# Fitting a helical minibinder to an ArsR family regulator

The target is an ArsR family transcriptional regulator from an unclassified Candidatus Omnitrophota bacterium, possibly just one domain of it: MIKRNIFVKIKNDPVLLKIVKFFHENPSCIDSAENISKWIGEELKTVRKKLDYLVKKKVINKDKTYLAEAYSYTQDKELMEKIARFMEGLQNE

The starting design is an 86-residue minibinder: QSEAEILIRREAVEEFLRLAEEFRRAVANGTDREIYDVLNRLIKAAFPVARRAEEAGTFSPDEIEVIAEAKGYIKYQDALSERMRQ

Co-folded model of the target and the binder:
Amino acid sequence: MIKRNIFVKIKNDPVLLKIVKFFHENPSCIDSAENISKWIGEELKTVRKKLDYLVKKKVINKDKTYLAEAYSYTQDKELMEKIARFMEGLQNE
Amino acid sequence: QSEAEILIRREAVEEFLRLAEEFRRAVANGTDREIYDVLNRLIKAAFPVARRAEEAGTFSPDEIEVIAEAKGYIKYQDALSERMRQ
């Protein structure tokens, strides 16, 4: 049985891929789902759902305080490296 | 609240203030990309300030000011982002 991994799902989901690419290119980013949806050109309702999926998978952090609700990139260096290799692999295909 | 908690909260405020200085320099001397990168770090630094004060159930005057400034920086981020997307 072949074990599925998160990168197969990201590769096959255009919105997930756009979100991951955005954070890979902007690793210091912290922003609302609304602004992320504007950056990547996708519908807010869809982007929010995909962001919450990525939070569950620990690719994205979600922070909610009196200040705001916002999403930021993982600080796990090994995961960041795996994502970078994944993104590089897509360019070479 | 404990001495350790007071110090952690103070350190969070100090980190935000250091980034605010870096942001002002980036605005004066930087490209939109440089400003955007510093601005994101600055806004991110405000979240620990807000979170710890909420957990403590109190906000110091300095923390109130950080939150107010950070809301302004979020609006700045919106405007800058729109400019960069064009």

The site includes the target's loop around Ser28, Cys29, Ile30 and Asp31, a helix carrying Asn35, Lys38 and Trp39, and two strands joined by a turn at Tyr66 and Leu67. The binder faces it with its second and third helices. Every structure and binding effect described here is computed, and none is measured. Each trial is compared with the baseline, the best design up to that point.

## Helix 2 along the Ile30 loop

The thing to know about K44H, the first trial, is that it is predicted to strengthen the interaction with the target. The binder's Lys44, in helix 2, rests against the target's Ile30 and hydrogen-bonds to the backbone of Ser28. Histidine keeps only the Ile30 contact, so the contacts alone don't explain the gain. His44 joins the baseline.

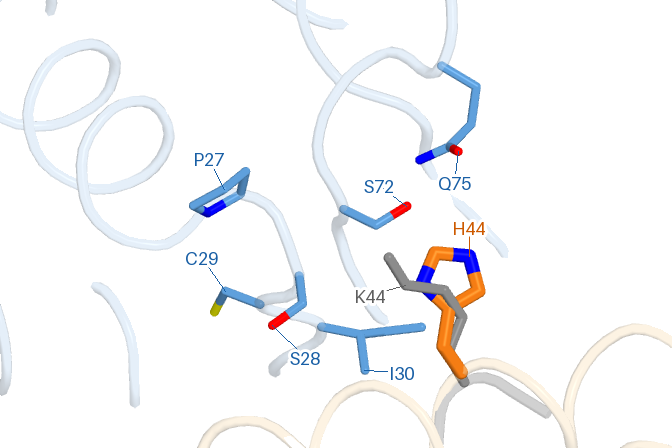
K44H near the target's Ser28, Cys29 and Ile30, with the old side chain in gray, the new one in orange and target residues in blue. Each close-up shows one of several predicted models, with close polar atoms joined by dashes; the text goes by what most predictions agree on, which may be fewer bonds.

If we introduce F47K, what we can expect is far looser binding. One turn further along helix 2, Phe47 nestles among the target's Ile30, Asp63, Leu67, Ala68 and Ala70. With lysine there, the binder has no reliable modelled position on the target. A flexible, charged chain is probably a poor substitute for a ring in this largely nonpolar hollow, and Phe47 stays.

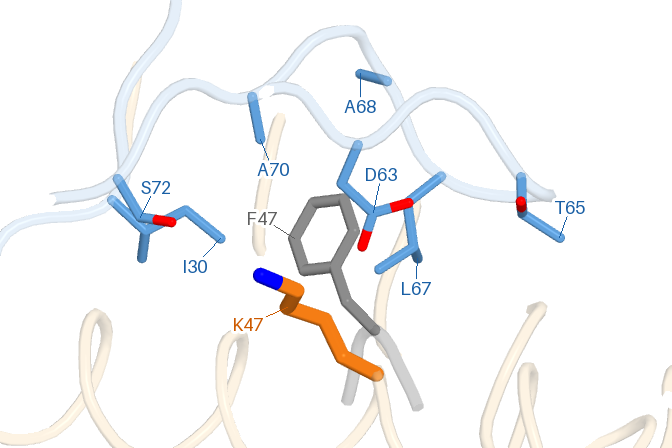
F47K among the target's Ile30, Asp63, Leu67, Ala68 and Ala70.

Carrying D37Q, the binder is predicted to attach less firmly. Its Asp37, in helix 2, only grazes the target's Ser28, and glutamine does the same. The replacement removes a negative charge, but the contacts offer no clear reason for the decline. The baseline keeps aspartate.

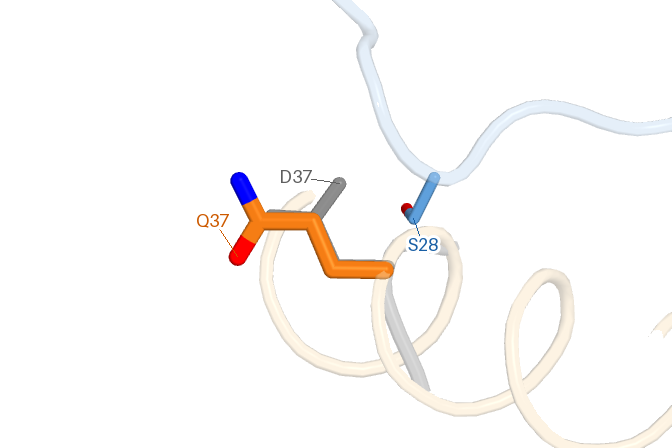
D37Q beside the target's Ser28.

## Leu67 and the Trp39 surface

The I74V variant shows poorer predicted binding. The binder's Ile74, in helix 3, leans on the target's Leu67, which valine, one carbon smaller, hardly reaches. Thinner hydrophobic contact is the likely cost, so isoleucine remains.

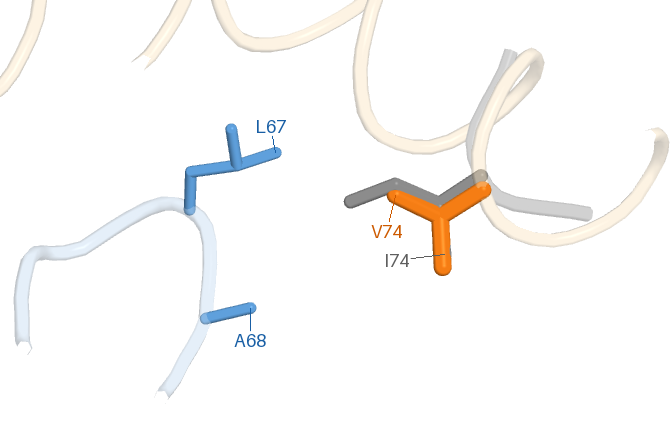
I74V next to the target's Leu67 and Ala68.

Should R85Q be made, recognition of the target is expected to deteriorate. At the end of helix 3, Arg85 lies against the target's Lys38 and Trp39. Glutamine touches both and removes the pairing of positive charges with Lys38, which might seem helpful. Arginine's long chain and flat, charged tip may suit the tryptophan ring well enough to outweigh that repulsion. Arg85 is retained.

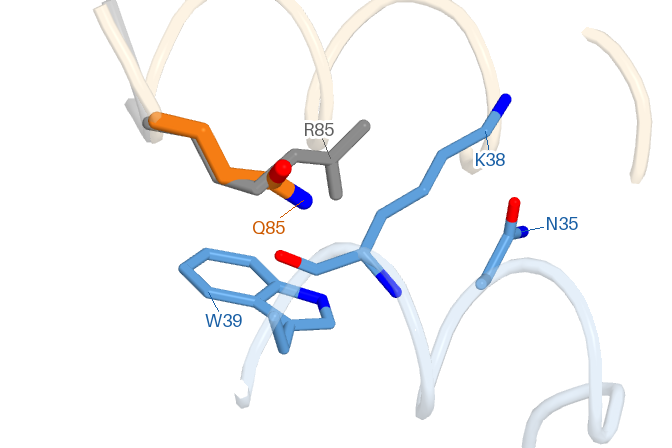
R85Q near the target's Asn35, Lys38 and Trp39.

The thing to know about Y36W is that it strengthens the modelled interaction. Tyr36, early in the binder's helix 2, contacts only the target's Trp39. Tryptophan keeps that partner and also reaches Phe22, Asn26 and Cys29. Its broader ring system probably covers more of this partly aromatic surface, and Trp36 enters the baseline alongside His44.

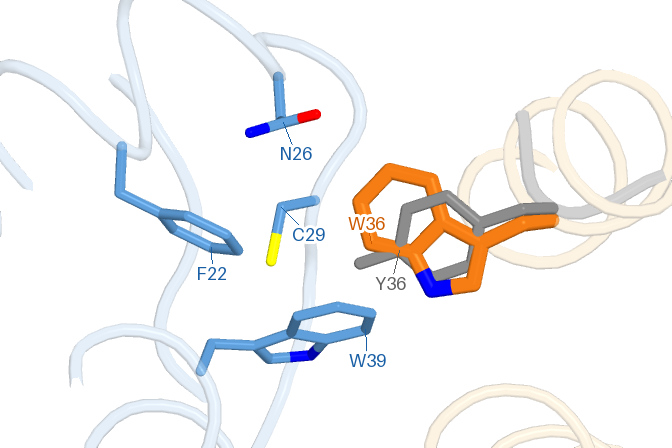
Y36W with the target's Phe22, Asn26, Cys29 and Trp39.

## The turn at Tyr66

If we introduce E54Y, the prediction is much looser binding. Glu54, late in helix 2, sits against the target's Thr65 and Tyr66 and hydrogen-bonds to the Tyr66 backbone. Tyrosine keeps only the contact with Tyr66, without the hydrogen bond.

Nearby, the binder's Ala50 and Ile67 pick up Tyr66, while Ala50 loses Thr65 and Lys71 loses Leu67. The bulky ring appears to unsettle the fit around a turn that glutamate helps hold. Glu54 stays.

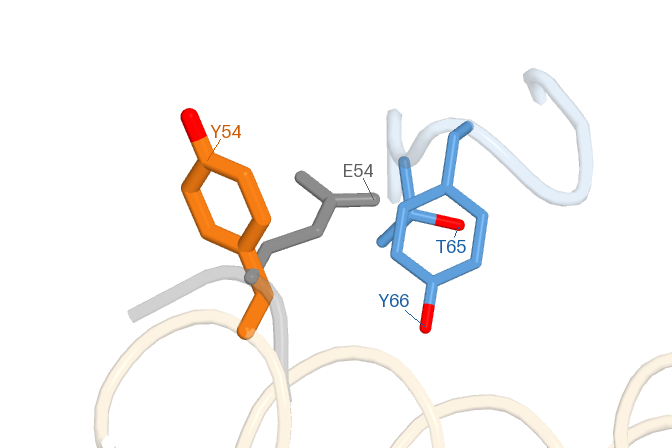
E54Y at the target's Thr65 and Tyr66.

Carrying A50I, F59K and S81A together, the binder is expected to attach far less firmly. In helix 2, Ile50 extends alanine's contact with the target's Thr65 to Tyr66 and Leu67. In the binder's loop, Phe59 lies against Tyr66, but lysine only brushes it. In helix 3, Ala81 meets the target's Trp39 as serine does.

The binder's Phe47 also trades Leu67 for Thr65 and its Ile67 gains Tyr66, while Glu54 loses both Thr65 and its backbone hydrogen bond. Crowding at position 50 or the missing ring at 59 could be responsible, but the trial cannot separate them. None of these replacements is kept.

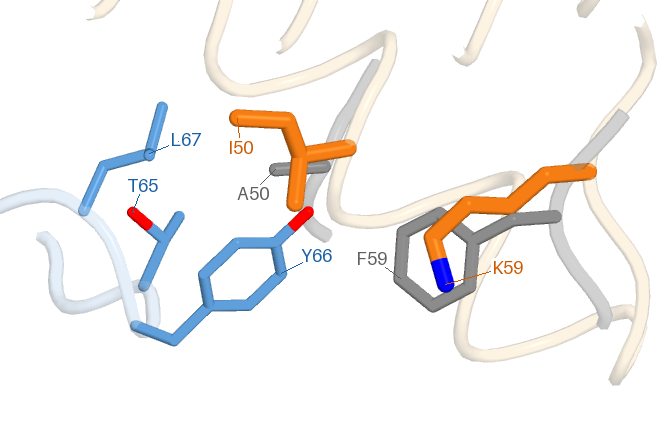
A50I and F59K around the target's Thr65, Tyr66 and Leu67.

## Around Cys29, Ile30 and Asp31

The variant combining W36S, H44K and Q77M shows much poorer predicted binding. Ser36 makes no lasting contact in place of tryptophan's spread across the target's Phe22, Asn26, Cys29 and Trp39. Lys44 restores the hydrogen bond to the Ser28 backbone. In helix 3, Met77 cannot make glutamine's hydrogen bond to the Ile30 backbone and only skims Ile30 and Asp31. The binder's Met84 also leaves Trp39.

Both earlier gains are undone here, so the loss cannot be assigned to any single replacement. The baseline stands.

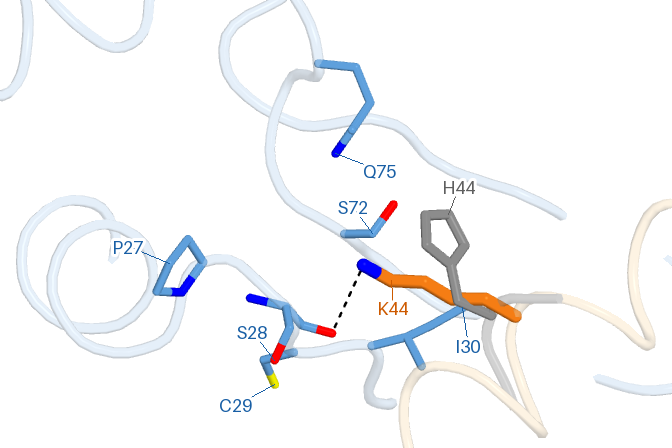
H44K beside the target's Ser28, Cys29 and Ile30.

Should N40Y be made, predicted recognition deteriorates sharply. Asn40, in the binder's helix 2, fits against the target's Ser28 and Cys29. With tyrosine, no dependable binding arrangement emerges, perhaps because the helix runs too close to the loop to admit a ring. Asparagine is kept.

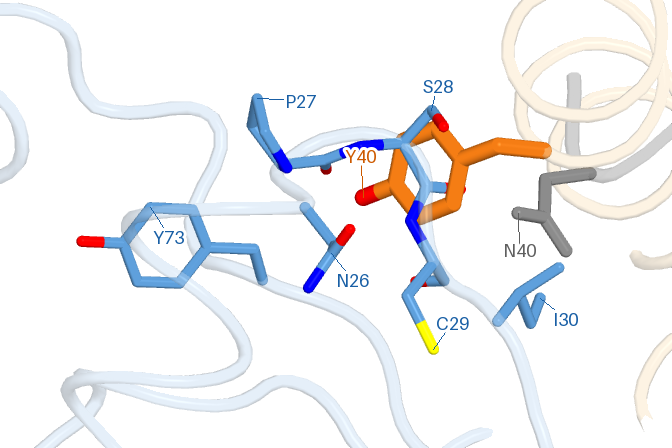
N40Y, overlaid on the baseline's pose, near the target's Ser28, Cys29 and Ile30.

The thing to know about Q77K is that it leaves the predicted interaction about where it was. Lysine preserves the hydrogen bond from helix 3 to the backbone of the target's Ile30 and adds a salt bridge with Asp31. The binder's Asn40 also gains a hydrogen bond to the Ile30 backbone, and Phe47 and Arg51 reach Thr65.

These additions bring no clear benefit, possibly because pairing charges means giving up favorable contact with water. The baseline keeps Gln77.

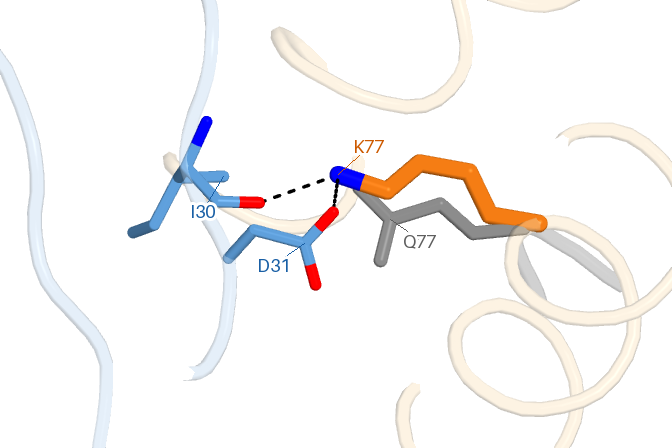
Q77K with the target's Ile30 and Asp31.

If we introduce N40F, what the model shows is far looser binding. Asparagine's fit against the target's Ser28 and Cys29 gives way to an uncertain placement of the binder. Phenylalanine lacks tyrosine's hydroxyl yet fares similarly, which points to the ring's bulk or the loss of the small amide. Asn40 remains.

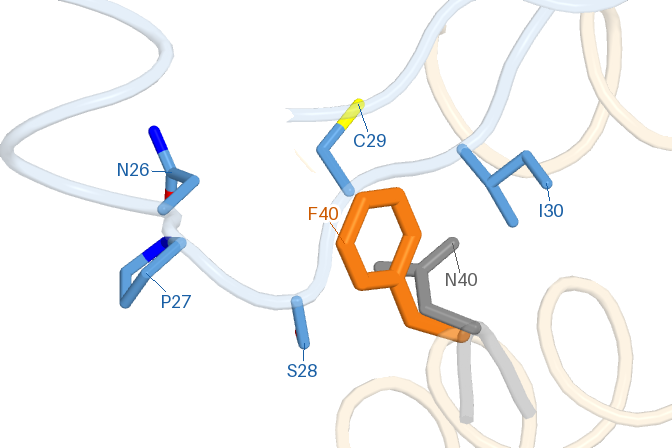
N40F, overlaid on the baseline's pose, against the target's Ser28, Cys29 and Ile30.

## Between the Ile30 loop and the strands

Carrying N40F, A50N and F59M, the binder is predicted to attach much less firmly. In the baseline, Asn40 meets the target's Ser28 and Cys29, Ala50 meets Thr65, and Phe59 meets Tyr66. The variant cannot be placed well enough to read new contacts. N40F does similar damage alone, so we learn little about its companions, and the whole set is dropped.

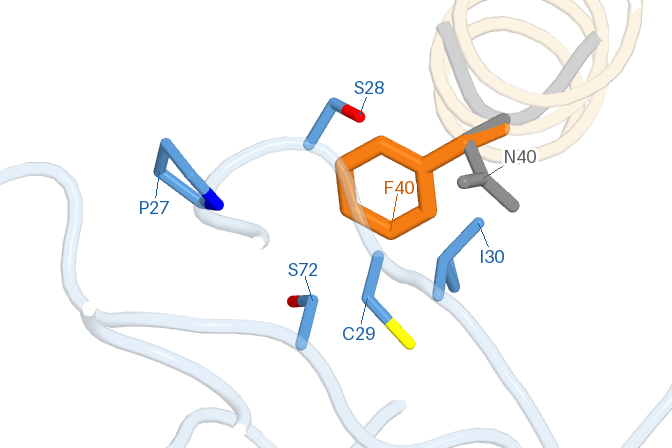
N40F from the combined variant, overlaid on the baseline's pose near the target's Ser28, Cys29 and Ile30.

The variant with N40H, A50E and R85I shows far poorer computed binding. It puts a polar ring by the target's Ser28 and Cys29, a negative charge by Thr65, and a shorter, nonpolar chain by Lys38 and Trp39. Again the binder finds no convincing position. That fits a dislike of rings at position 40, though the other replacements could contribute. The baseline is unchanged.

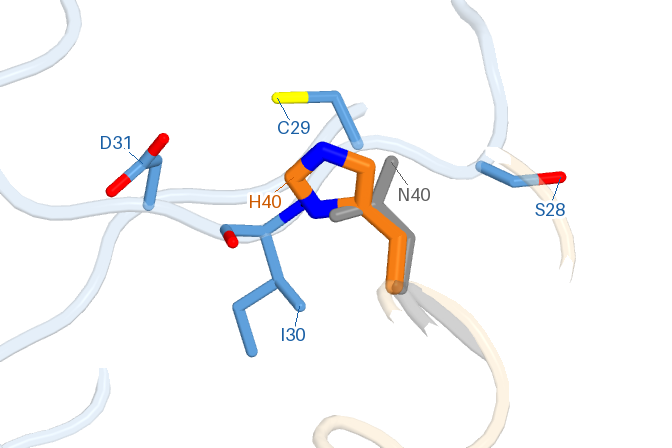
N40H near the target's Ser28, Cys29, Ile30 and Asp31.

Should A46L be made, recognition is predicted to decline. Ala46, in helix 2, is just within reach of the target's Leu67. Leucine makes fuller contact, the binder's Ile67 also reaches Leu67, and Asn40 gains a hydrogen bond to Ser28.

However, the binder's Phe47 loses Leu67, Trp36 loses Phe22, and Glu54 loses Thr65. The added bulk seems to buy local contact by shifting the rest of the helix. Alanine stays.

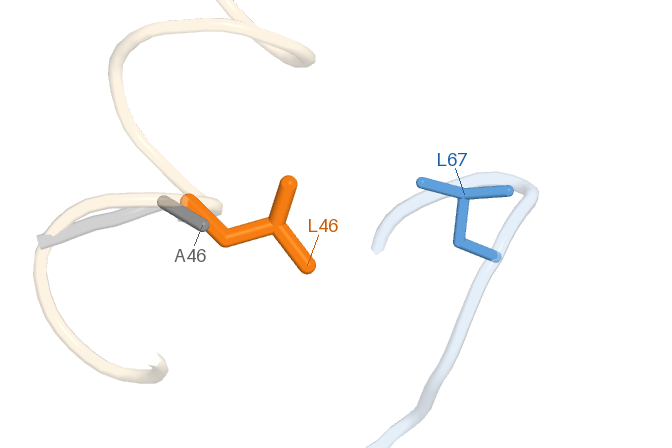
A46L facing the target's Leu67.

The thing to know about P48R, A50V and Q77K together is that they are predicted to strengthen the interaction. Neither proline nor arginine at position 48 has a persistent target contact, though removing a proline may steady helix 2. Val50 keeps the target's Thr65 and adds Tyr66. Lys77 again bonds to the Ile30 backbone and pairs with Asp31.

Elsewhere in the binder, Asn40 and His44 gain hydrogen bonds to the backbones of Ile30 and Ser28 respectively, Phe47 reaches Thr65, and Lys71 leaves Leu67. Since Q77K alone changes little, the gain probably involves position 48, position 50 or the combination. All three enter the baseline.

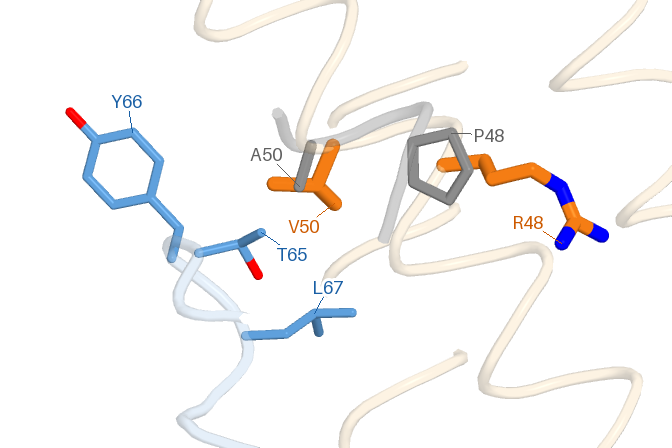
A50V and P48R, shown with the target's Thr65, Tyr66 and Leu67.

If we introduce R51K, what we can expect is roughly steady binding. Arg51, in helix 2, forms a salt bridge with the target's Asp63, and lysine does too. Either positive side chain appears to serve, and the baseline keeps arginine.

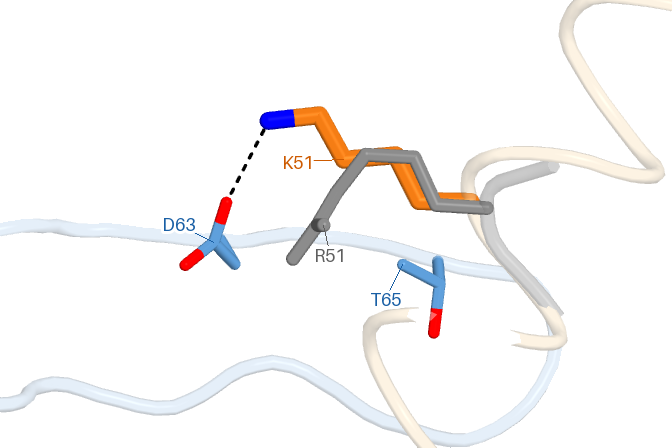
R51K near the target's Asp63 and Thr65.

## What this target wants from a binder

The best design carries Y36W, K44H, P48R, A50V and Q77K. It is predicted to bind far better than the start, with a confidently modelled interface.

Its sequence is: QSEAEILIRREAVEEFLRLAEEFRRAVANGTDREIWDVLNRLIHAAFRVVRRAEEAGTFSPDEIEVIAEAKGYIKYKDALSERMRQ

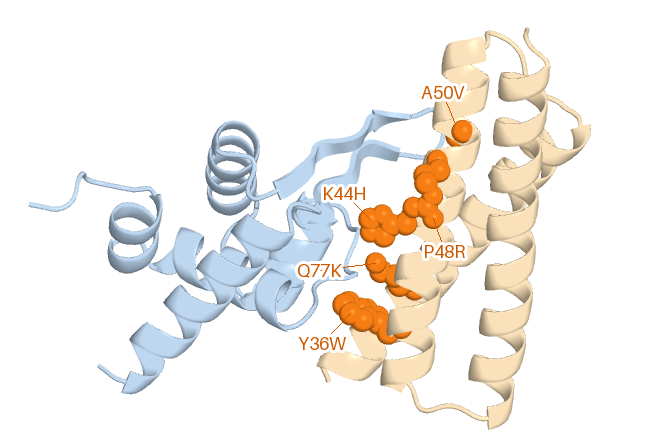
The final complex, with the target in pale blue, the binder in pale orange and side chains that differ from the start as orange spheres.

The predictions favor aromatic anchors on the binder's helix 2: tryptophan at 36, spanning the target's Phe22 and Trp39, and phenylalanine at 47, between its Ile30 and the strands. Along the target's loop, they favor a small, polar asparagine at 40 and histidine at 44. At the turn, they favor glutamate at 54 bonding to the Tyr66 backbone. The binder's Val50 and Phe59 also meet Tyr66, although neither position is tested alone.

Opposite the target's Asp63, either arginine or lysine works at 51 in the models. On helix 3, glutamine or lysine at 77 can bond to the target's Ile30 backbone, while isoleucine at 74 and arginine at 85 outperform the shorter alternatives tried.

The predictions argue against rings at 40, lysine at 47, tyrosine at 54, leucine at 46 and glutamine at 37. They favor added bulk where the target seems to have room, as at 36, provided the neighboring contacts survive.